# Substitutions in a minibinder against TsaE

The target was the tRNA threonylcarbamoyladenosine biosynthesis protein TsaE from the Bacteroidota/Chlorobiota group.

Target sequence: MGRDFAITTKNETETINLGVKIASSLKNGDVIALYGDLGSGKTRLAKGICQGLDVKQMVNSPTFIIVNEYNSSKFHNIFHFDLYRLKSEDEILAMGFEDYMNNRGIILIEWPEHAERLLPLDTVKIHISHSAENENERWIKVEGIAI

Starting minibinder: SSLNFADYFTKEEAHEYLKKQPKLKDLFYEFLEEKGLDIDDYKELAEELIEYIKENGKKQGFSEKMIDFYIDLLFRP

Predicted complex (target, then binder):
């Protein structure tokens, strides 16, 4: 049964709202990998997901650190990674990434390319790209979850 | 050349670094606010930023090792 879908969002609010909808199907231990270029909306989608997980903290990209940890009233901790500045799988392993994966929290990963071989088989993969025709629109492909 | 996380920290040090790095980020953002810099322009004041993080990180009890790694992370190509 296919669980993949694609959607166009017309603005930032719709992208955040999609994240909220995705969160309703998540459970502790799930891993979400966010793919897309700079400015594509990965962090906006992550903000929506965290909002749907009842995170009250400010959600910003951890580009200038490696990981943010958020608290939730409904779930275990949420770990929000940005792996852009890590250059290899070896660095990701050395930081204890697998220990986070074995935690029963929810994991959001921006720039997951170097961690690809470390992701669980059932990782939710989300690709976000700009629309060439409308600067506020985003093309979002979601794999591995139904909403 | 960039420091290699895998060779630089023991497992215990890596865990401690990741736990404490948000406070190092706070120092970085405080510097940007104090200087009126946009986040994309921090390299224009590289020497001042490095000095700020070293001095204030030390005051907050961060090891020189953690501070040096954070600075390396900010200035990776």

All structures and effects on binding described here were predicted by a computer model, and none was measured.

## Variant 1: Q21→F

Q21, in the binder's first helix, rested against target I65 and I66 and hydrogen-bonded to the I66 backbone. With phenylalanine there, the binder was predicted to bind more weakly, and the starting design remained the current lead. The variant could not be placed reliably, but a phenyl ring cannot make that hydrogen bond, which was a plausible cost.

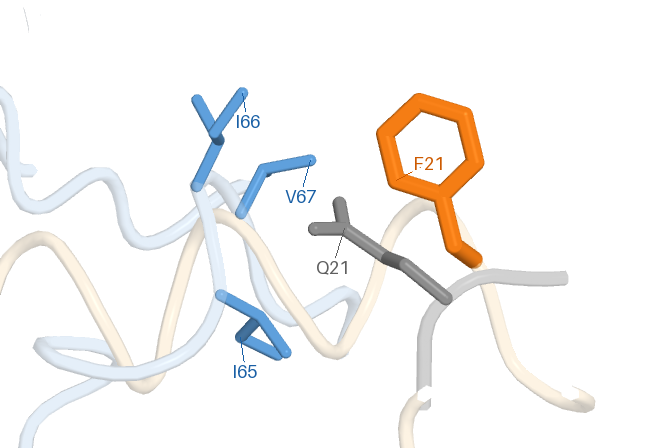
Q21→F laid onto the earlier pose, with the old side chain gray, the new one orange and target I65, I66 and V67 blue. Dashes in these pictures mark polar contacts in a single prediction; the discussion ignores those that don't recur across predictions.

## Variant 2: K11→N + Q21→W

Both substitutions lay in binder helix 1, where K11 formed a salt bridge with target D99 and Q21 bonded to the backbone of target I66. The calculation disfavored the pair and left its pose uncertain. Asparagine removed a charge, while tryptophan put a bulky ring in place of a slender amide; either could have been responsible.

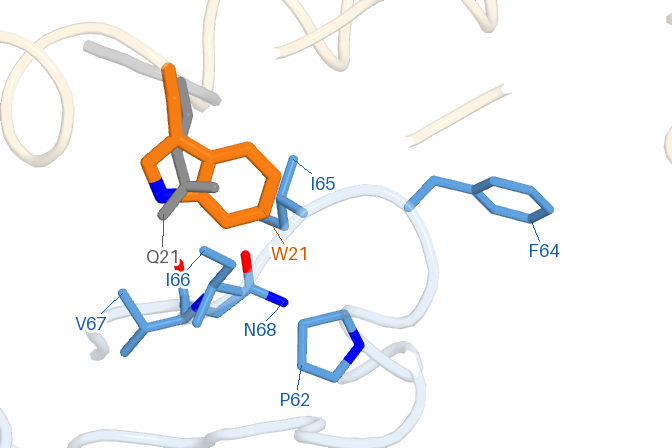
Q21→W overlaid on the earlier pose, beside target P62, F64, I65, I66, V67 and N68.

## Variant 3: L74→F + R76→M

L74 in binder helix 3 touched target F64. R76, in the following loop, hydrogen-bonded to the backbone of target R85 and formed a salt bridge with target E91. The predicted effect was negative, and no dependable structure emerged. Methionine could not reproduce arginine's polar interactions, although crowding by the new ring may also have mattered.

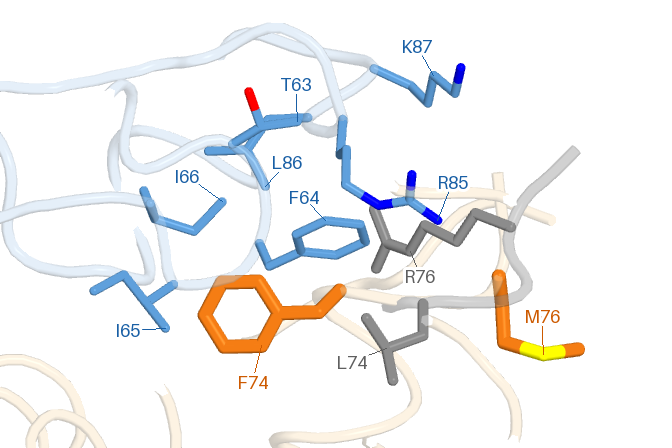
L74→F + R76→M near target F64, R85, K87 and their neighbors.

## Variant 4: Y17→H + R76→L

Y17 in binder helix 1 only grazed target I66, whereas binder R76 engaged target R85 and E91. This variant was predicted to bind more weakly. Its contacts were unresolved, but a second loss with a nonpolar residue at position 76 suggested that arginine's charge and hydrogen bonding were useful.

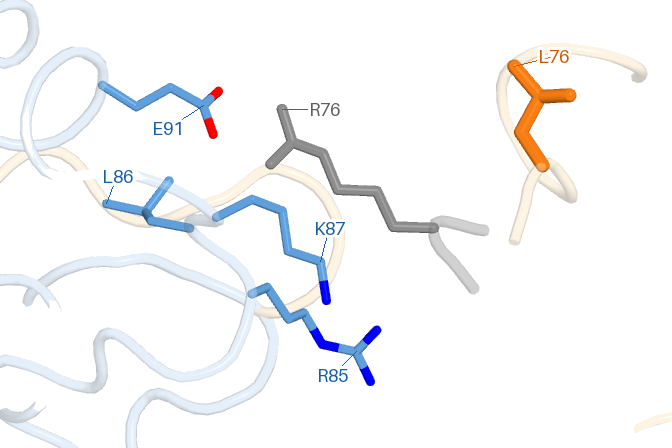
R76→L superimposed on the earlier pose, with target R85, L86, K87 and E91.

## Variant 5: N4→S

N4, in the binder's N-terminal loop, made marginal contact with target E91. Serine was favored by the calculation, and this variant became the current lead.

S4 settled against E91, and contacts appeared farther away, between binder A14 and target M95 and between binder L73 and target I66. A compact hydroxyl-bearing side chain may have suited the acidic neighbor and let the whole binder sit closer.

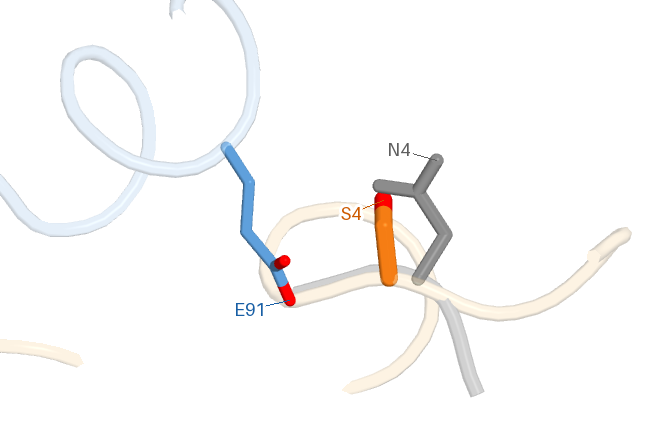
N4→S next to target E91.

## Variant 6: L18→V

L18 in binder helix 1 nestled among target I66, V67, M95 and Y100. Valine was predicted to bind much more weakly, with no trustworthy placement on the target. Although also hydrophobic, valine is shorter and less comfortable in a helix, so it probably could not fill this nonpolar patch as leucine had.

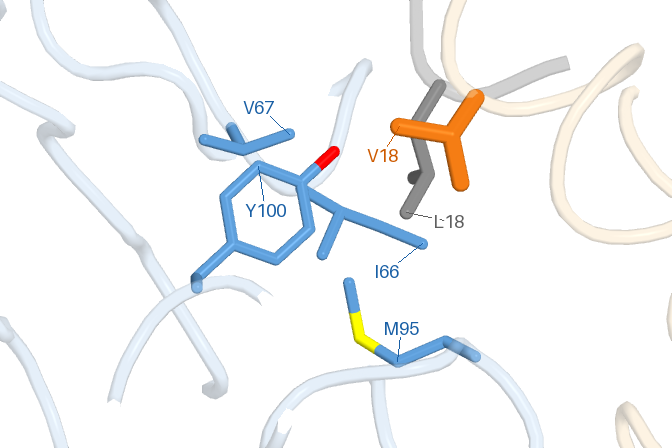
L18→V among target I66, V67, M95 and Y100.

## Variant 7: Q21→E + L73→F

Binder Q21 contacted target I65 and I66, including the I66 backbone, while L73 in binder helix 3 lay against target I65, I66 and R85. The predicted effect was strongly positive, and both substitutions joined S4 in the current lead.

E21 kept the backbone hydrogen bond and the I65 contact. F73 retained leucine's partners and also reached target F64, suggesting that the larger ring covered this hydrophobic loop more fully. Binder R76 gained packing against target R85, while the salt bridge from binder K11 to target D99 disappeared. The gain could not be assigned to either substitution alone.

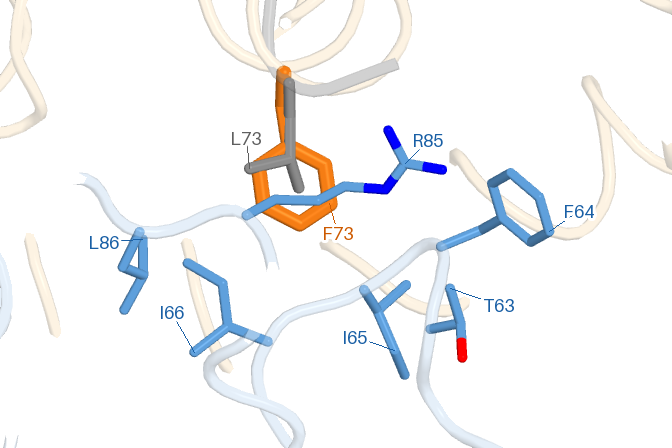
L73→F with target T63, F64, I65, I66, R85 and L86.

## Variant 8: A6→K + R76→Y

Binder loop residue A6 brushed target A94. Binder R76 leaned on target R85 and the like-charged K87, bonding to the R85 backbone and pairing with target E91. The calculation strongly disfavored this variant and gave no reliable pose. Losing the salt bridge was again a likely cause, though the added lysine could have contributed.

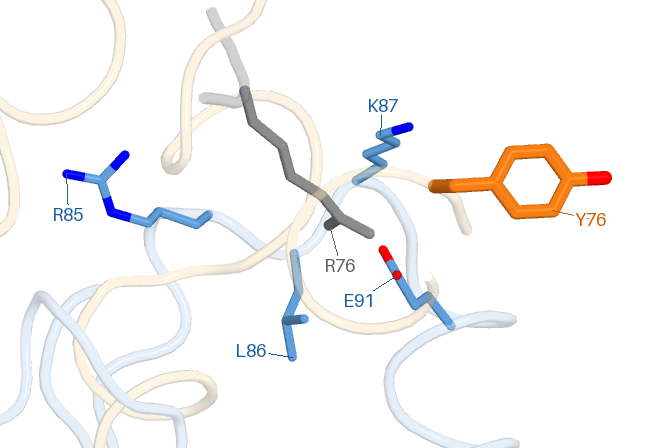
R76→Y laid onto the earlier pose, near target R85, L86, K87 and E91.

## Variant 9: S4→T + I39→F

These substitutions lay in separate binder loops. In the current lead, S4 only skimmed target E91, and I39 pressed against target F64. The pair was predicted to bind much more weakly. Its geometry was uncertain, but several binder side chains already surrounded F64, so a ring at position 39 may have lacked room.

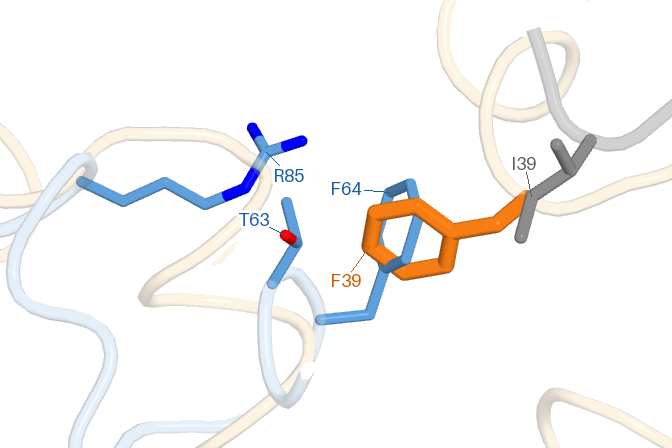
I39→F overlaid on the earlier pose, with target T63, F64 and R85.

## Variant 10: A14→L + E21→Q

In binder helix 1, A14 touched target M95, and E21 contacted target I65 and bonded to the I66 backbone. The predicted effect was strongly negative, and the new contacts could not be established. Glutamine had made that hydrogen bond in earlier designs, so crowding by leucine was a reasonable suspect, but a cost from losing glutamate remained possible.

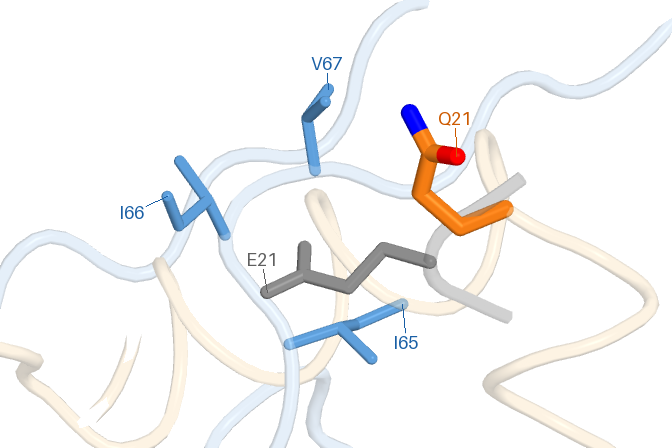
E21→Q superimposed on the earlier pose, beside target I65, I66 and V67.

## Variant 11: E34→K

E34 in binder helix 1 had no persistent contact with the target. Reversing its charge left predicted binding essentially unchanged, and the substitution was not kept. Lysine found no lasting partner either, consistent with a position outside the interface.

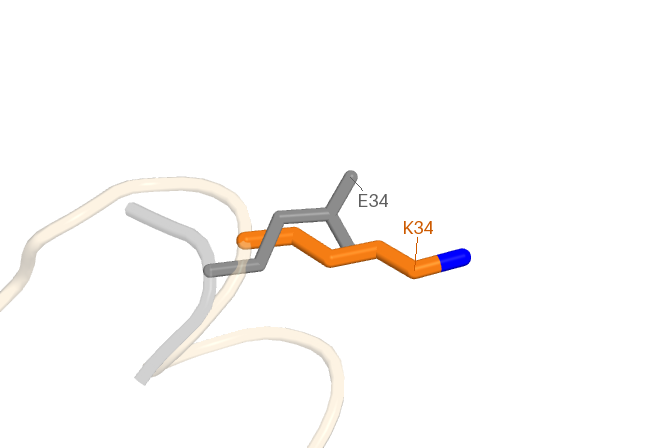
E34→K, with no target residue close enough to be drawn.

## Variant 12: E21→I

Binder E21 combined packing against target I65 with a hydrogen bond to the backbone of target I66. Isoleucine was disfavored by the calculation.

I21 preserved the packing but lost the bond. Binder L18 also lost target V67 and Y100, and binder F69 lost target I66. Target R85 gained a hydrogen bond from binder Y42, along with a nearby like charge from binder K43. The polar bond at position 21 thus seemed to help align the wider interface.

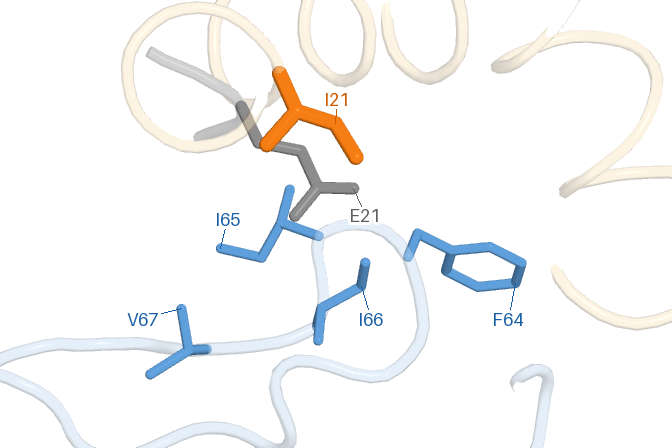
E21→I near target F64, I65, I66 and V67.

## Variant 13: K11→A + K25→R

In binder helix 1, K11 now made only glancing contact with target A94 and D99, while K25 lay along target I65. This variant was predicted to bind much more weakly and could not be positioned with confidence. Arginine's broad tip may have fitted poorly, or K11 may have supplied longer-range attraction; the contacts did not settle the cause.

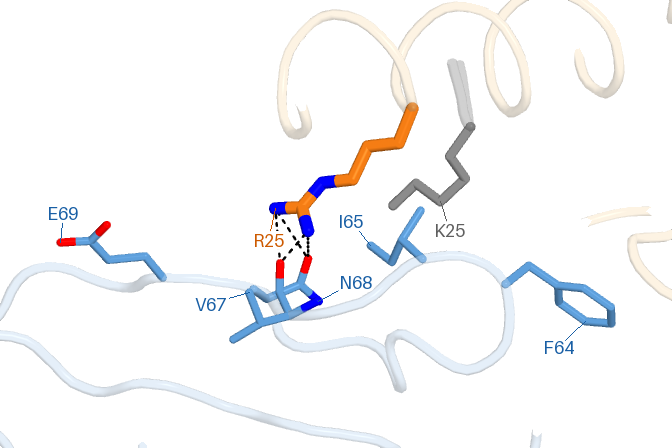
K25→R with target F64, I65, V67, N68 and E69.

## Variant 14: S4→T + Y29→M

Binder S4 lightly touched target E91, and Y29 in binder helix 1 was at the fringe of target F64. The pair was predicted to bind more tightly and became the current lead.

T4 packed against E91, whereas M29 made no sustained target contact. Threonine's extra methyl group may have improved the fit, though an indirect contribution from methionine was possible. The result also cast more suspicion on I39→F in variant 9.

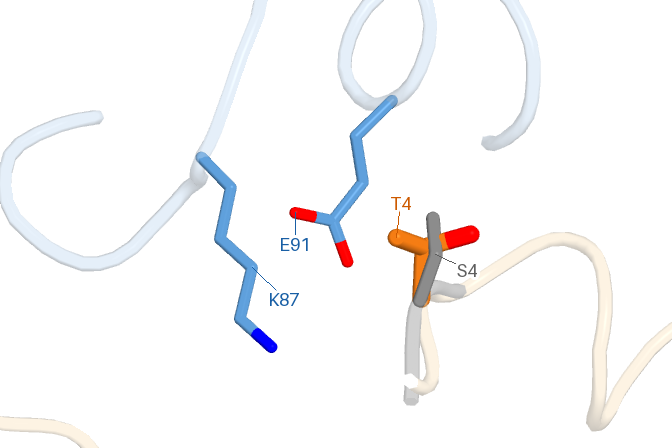
S4→T beside target K87 and E91.

## Variant 15: T4→S + H15→K

Binder T4 rested on target E91, and H15 in binder helix 1 scarcely reached target Y100. The calculation strongly disfavored the combination.

K15 formed a salt bridge with target D99 and binder L18 gained contact with target M95, but S4 largely lost its hold on E91. The loss at position 4 may have outweighed these gains, since an exposed salt bridge often adds little in water.

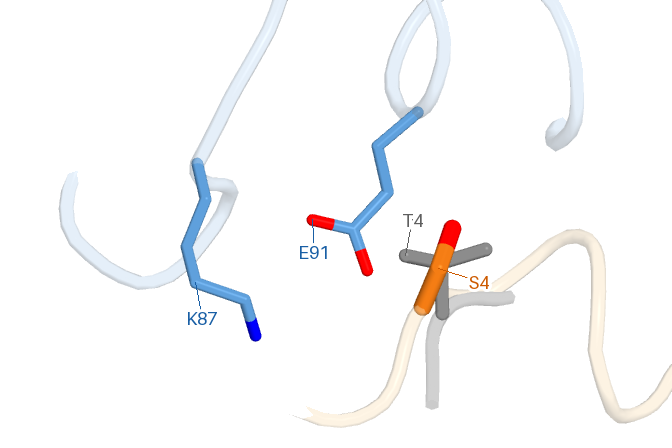
T4→S near target K87 and E91.

## Variant 16: H15→K + L74→V

Binder H15 was at the edge of target Y100, and L74 in binder helix 3 packed against target F64. The predicted effect was strongly negative, with no well-defined pose. The shorter valine may have left F64 less covered, but K15 had now appeared in two disfavored pairs and could have been harmful itself.

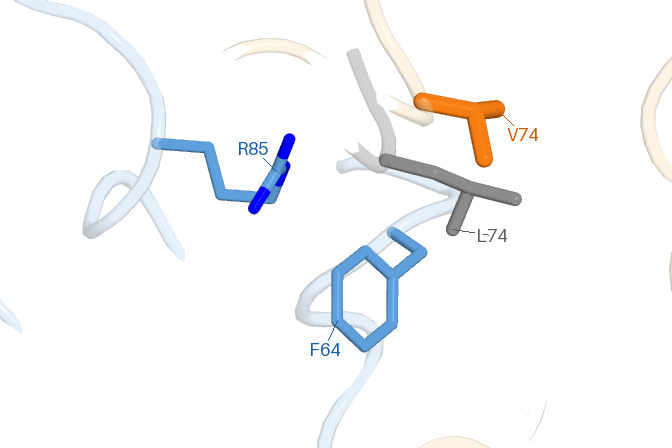
L74→V next to target F64 and R85.

## Variant 17: T4→S + E34→K

Binder T4 contacted target E91, while binder E34 had no regular target partner. The predicted effect was about neutral, and the current lead was retained. S4 only grazed E91, K34 stayed unengaged, and binder E21 gained packing against target I66, which might have offset the looser fit at position 4.

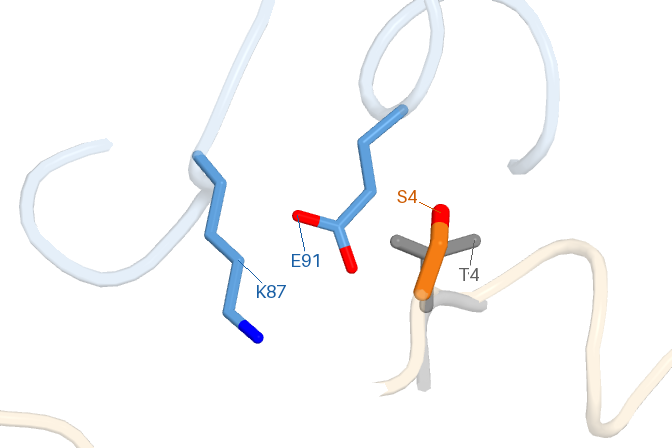
T4→S with target K87 and E91.

## Variant 18: T4→S

Here only binder T4, which lay against target E91, was replaced. The variant was predicted to bind much more weakly.

Contact with E91 became marginal, binder L3 lost its backbone hydrogen bond to target K87, and binder F69 lost target I66, although binder L18 gained target M95. Threonine's methyl group probably helped seat the N-terminal loop, and its removal could have sufficed for the loss in variant 15. The contacts did not explain why adding E34→K erased the penalty in variant 17.

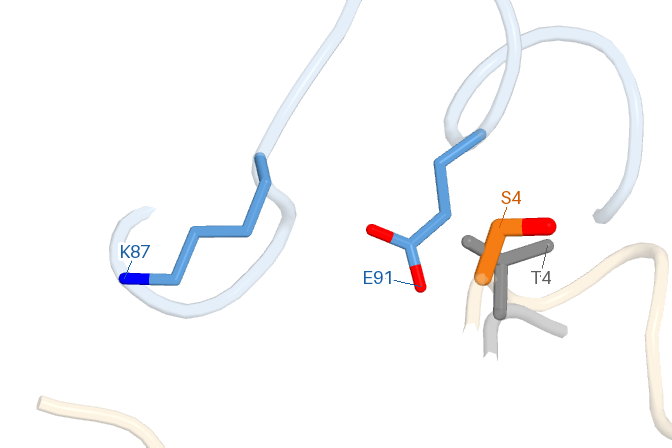
The single substitution T4→S beside target K87 and E91.

## The resulting design

The best design was variant 14, which carried N4→T + Q21→E + Y29→M + L73→F relative to the start. It was predicted to bind much more tightly than the starting design, with a confidently modelled interface.

Final sequence: SSLTFADYFTKEEAHEYLKKEPKLKDLFMEFLEEKGLDIDDYKELAEELIEYIKENGKKQGFSEKMIDFYIDFLFRP

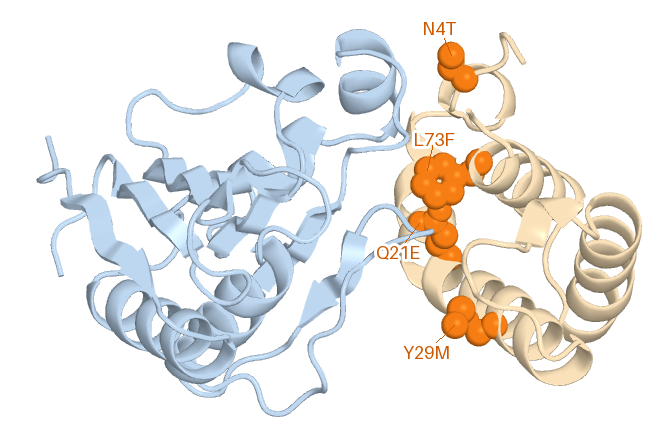
The final complex, with the target pale blue, the binder pale orange and side chains that differ from the start as orange spheres.

## What the target wanted from a binder

The predictions favored close hydrophobic coverage of target F64, I65 and I66. Binder K25, F28, I39, Y42, F73 and L74 surrounded F64, and binder Y70 bonded to its backbone. Binder F5, A14 and L18 covered the adjoining patch of target I66, V67, M95 and Y100. Leucine was clearly preferred to valine at binder position 18. Support for phenylalanine at 73, alanine at 14, lysine at 25, isoleucine at 39 and leucine at 74 came only from paired substitutions.

The predictions also favored specific polar anchors on the binder: a side chain at 21 able to hydrogen-bond to the target I66 backbone, glutamate in the best design, and arginine at 76 to engage target R85 and E91, though arginine was never replaced alone. Threonine at binder position 4 suited target E91, with an advantage over serine that depended on the rest of the sequence.

The calculations argued against nonpolar or aromatic replacements at binder positions 21 and 76, against shortening the interface leucines and, more tentatively, against extra bulk at 14 and 39. A salt bridge to target D99 was neither required for a predicted gain nor enough to secure one.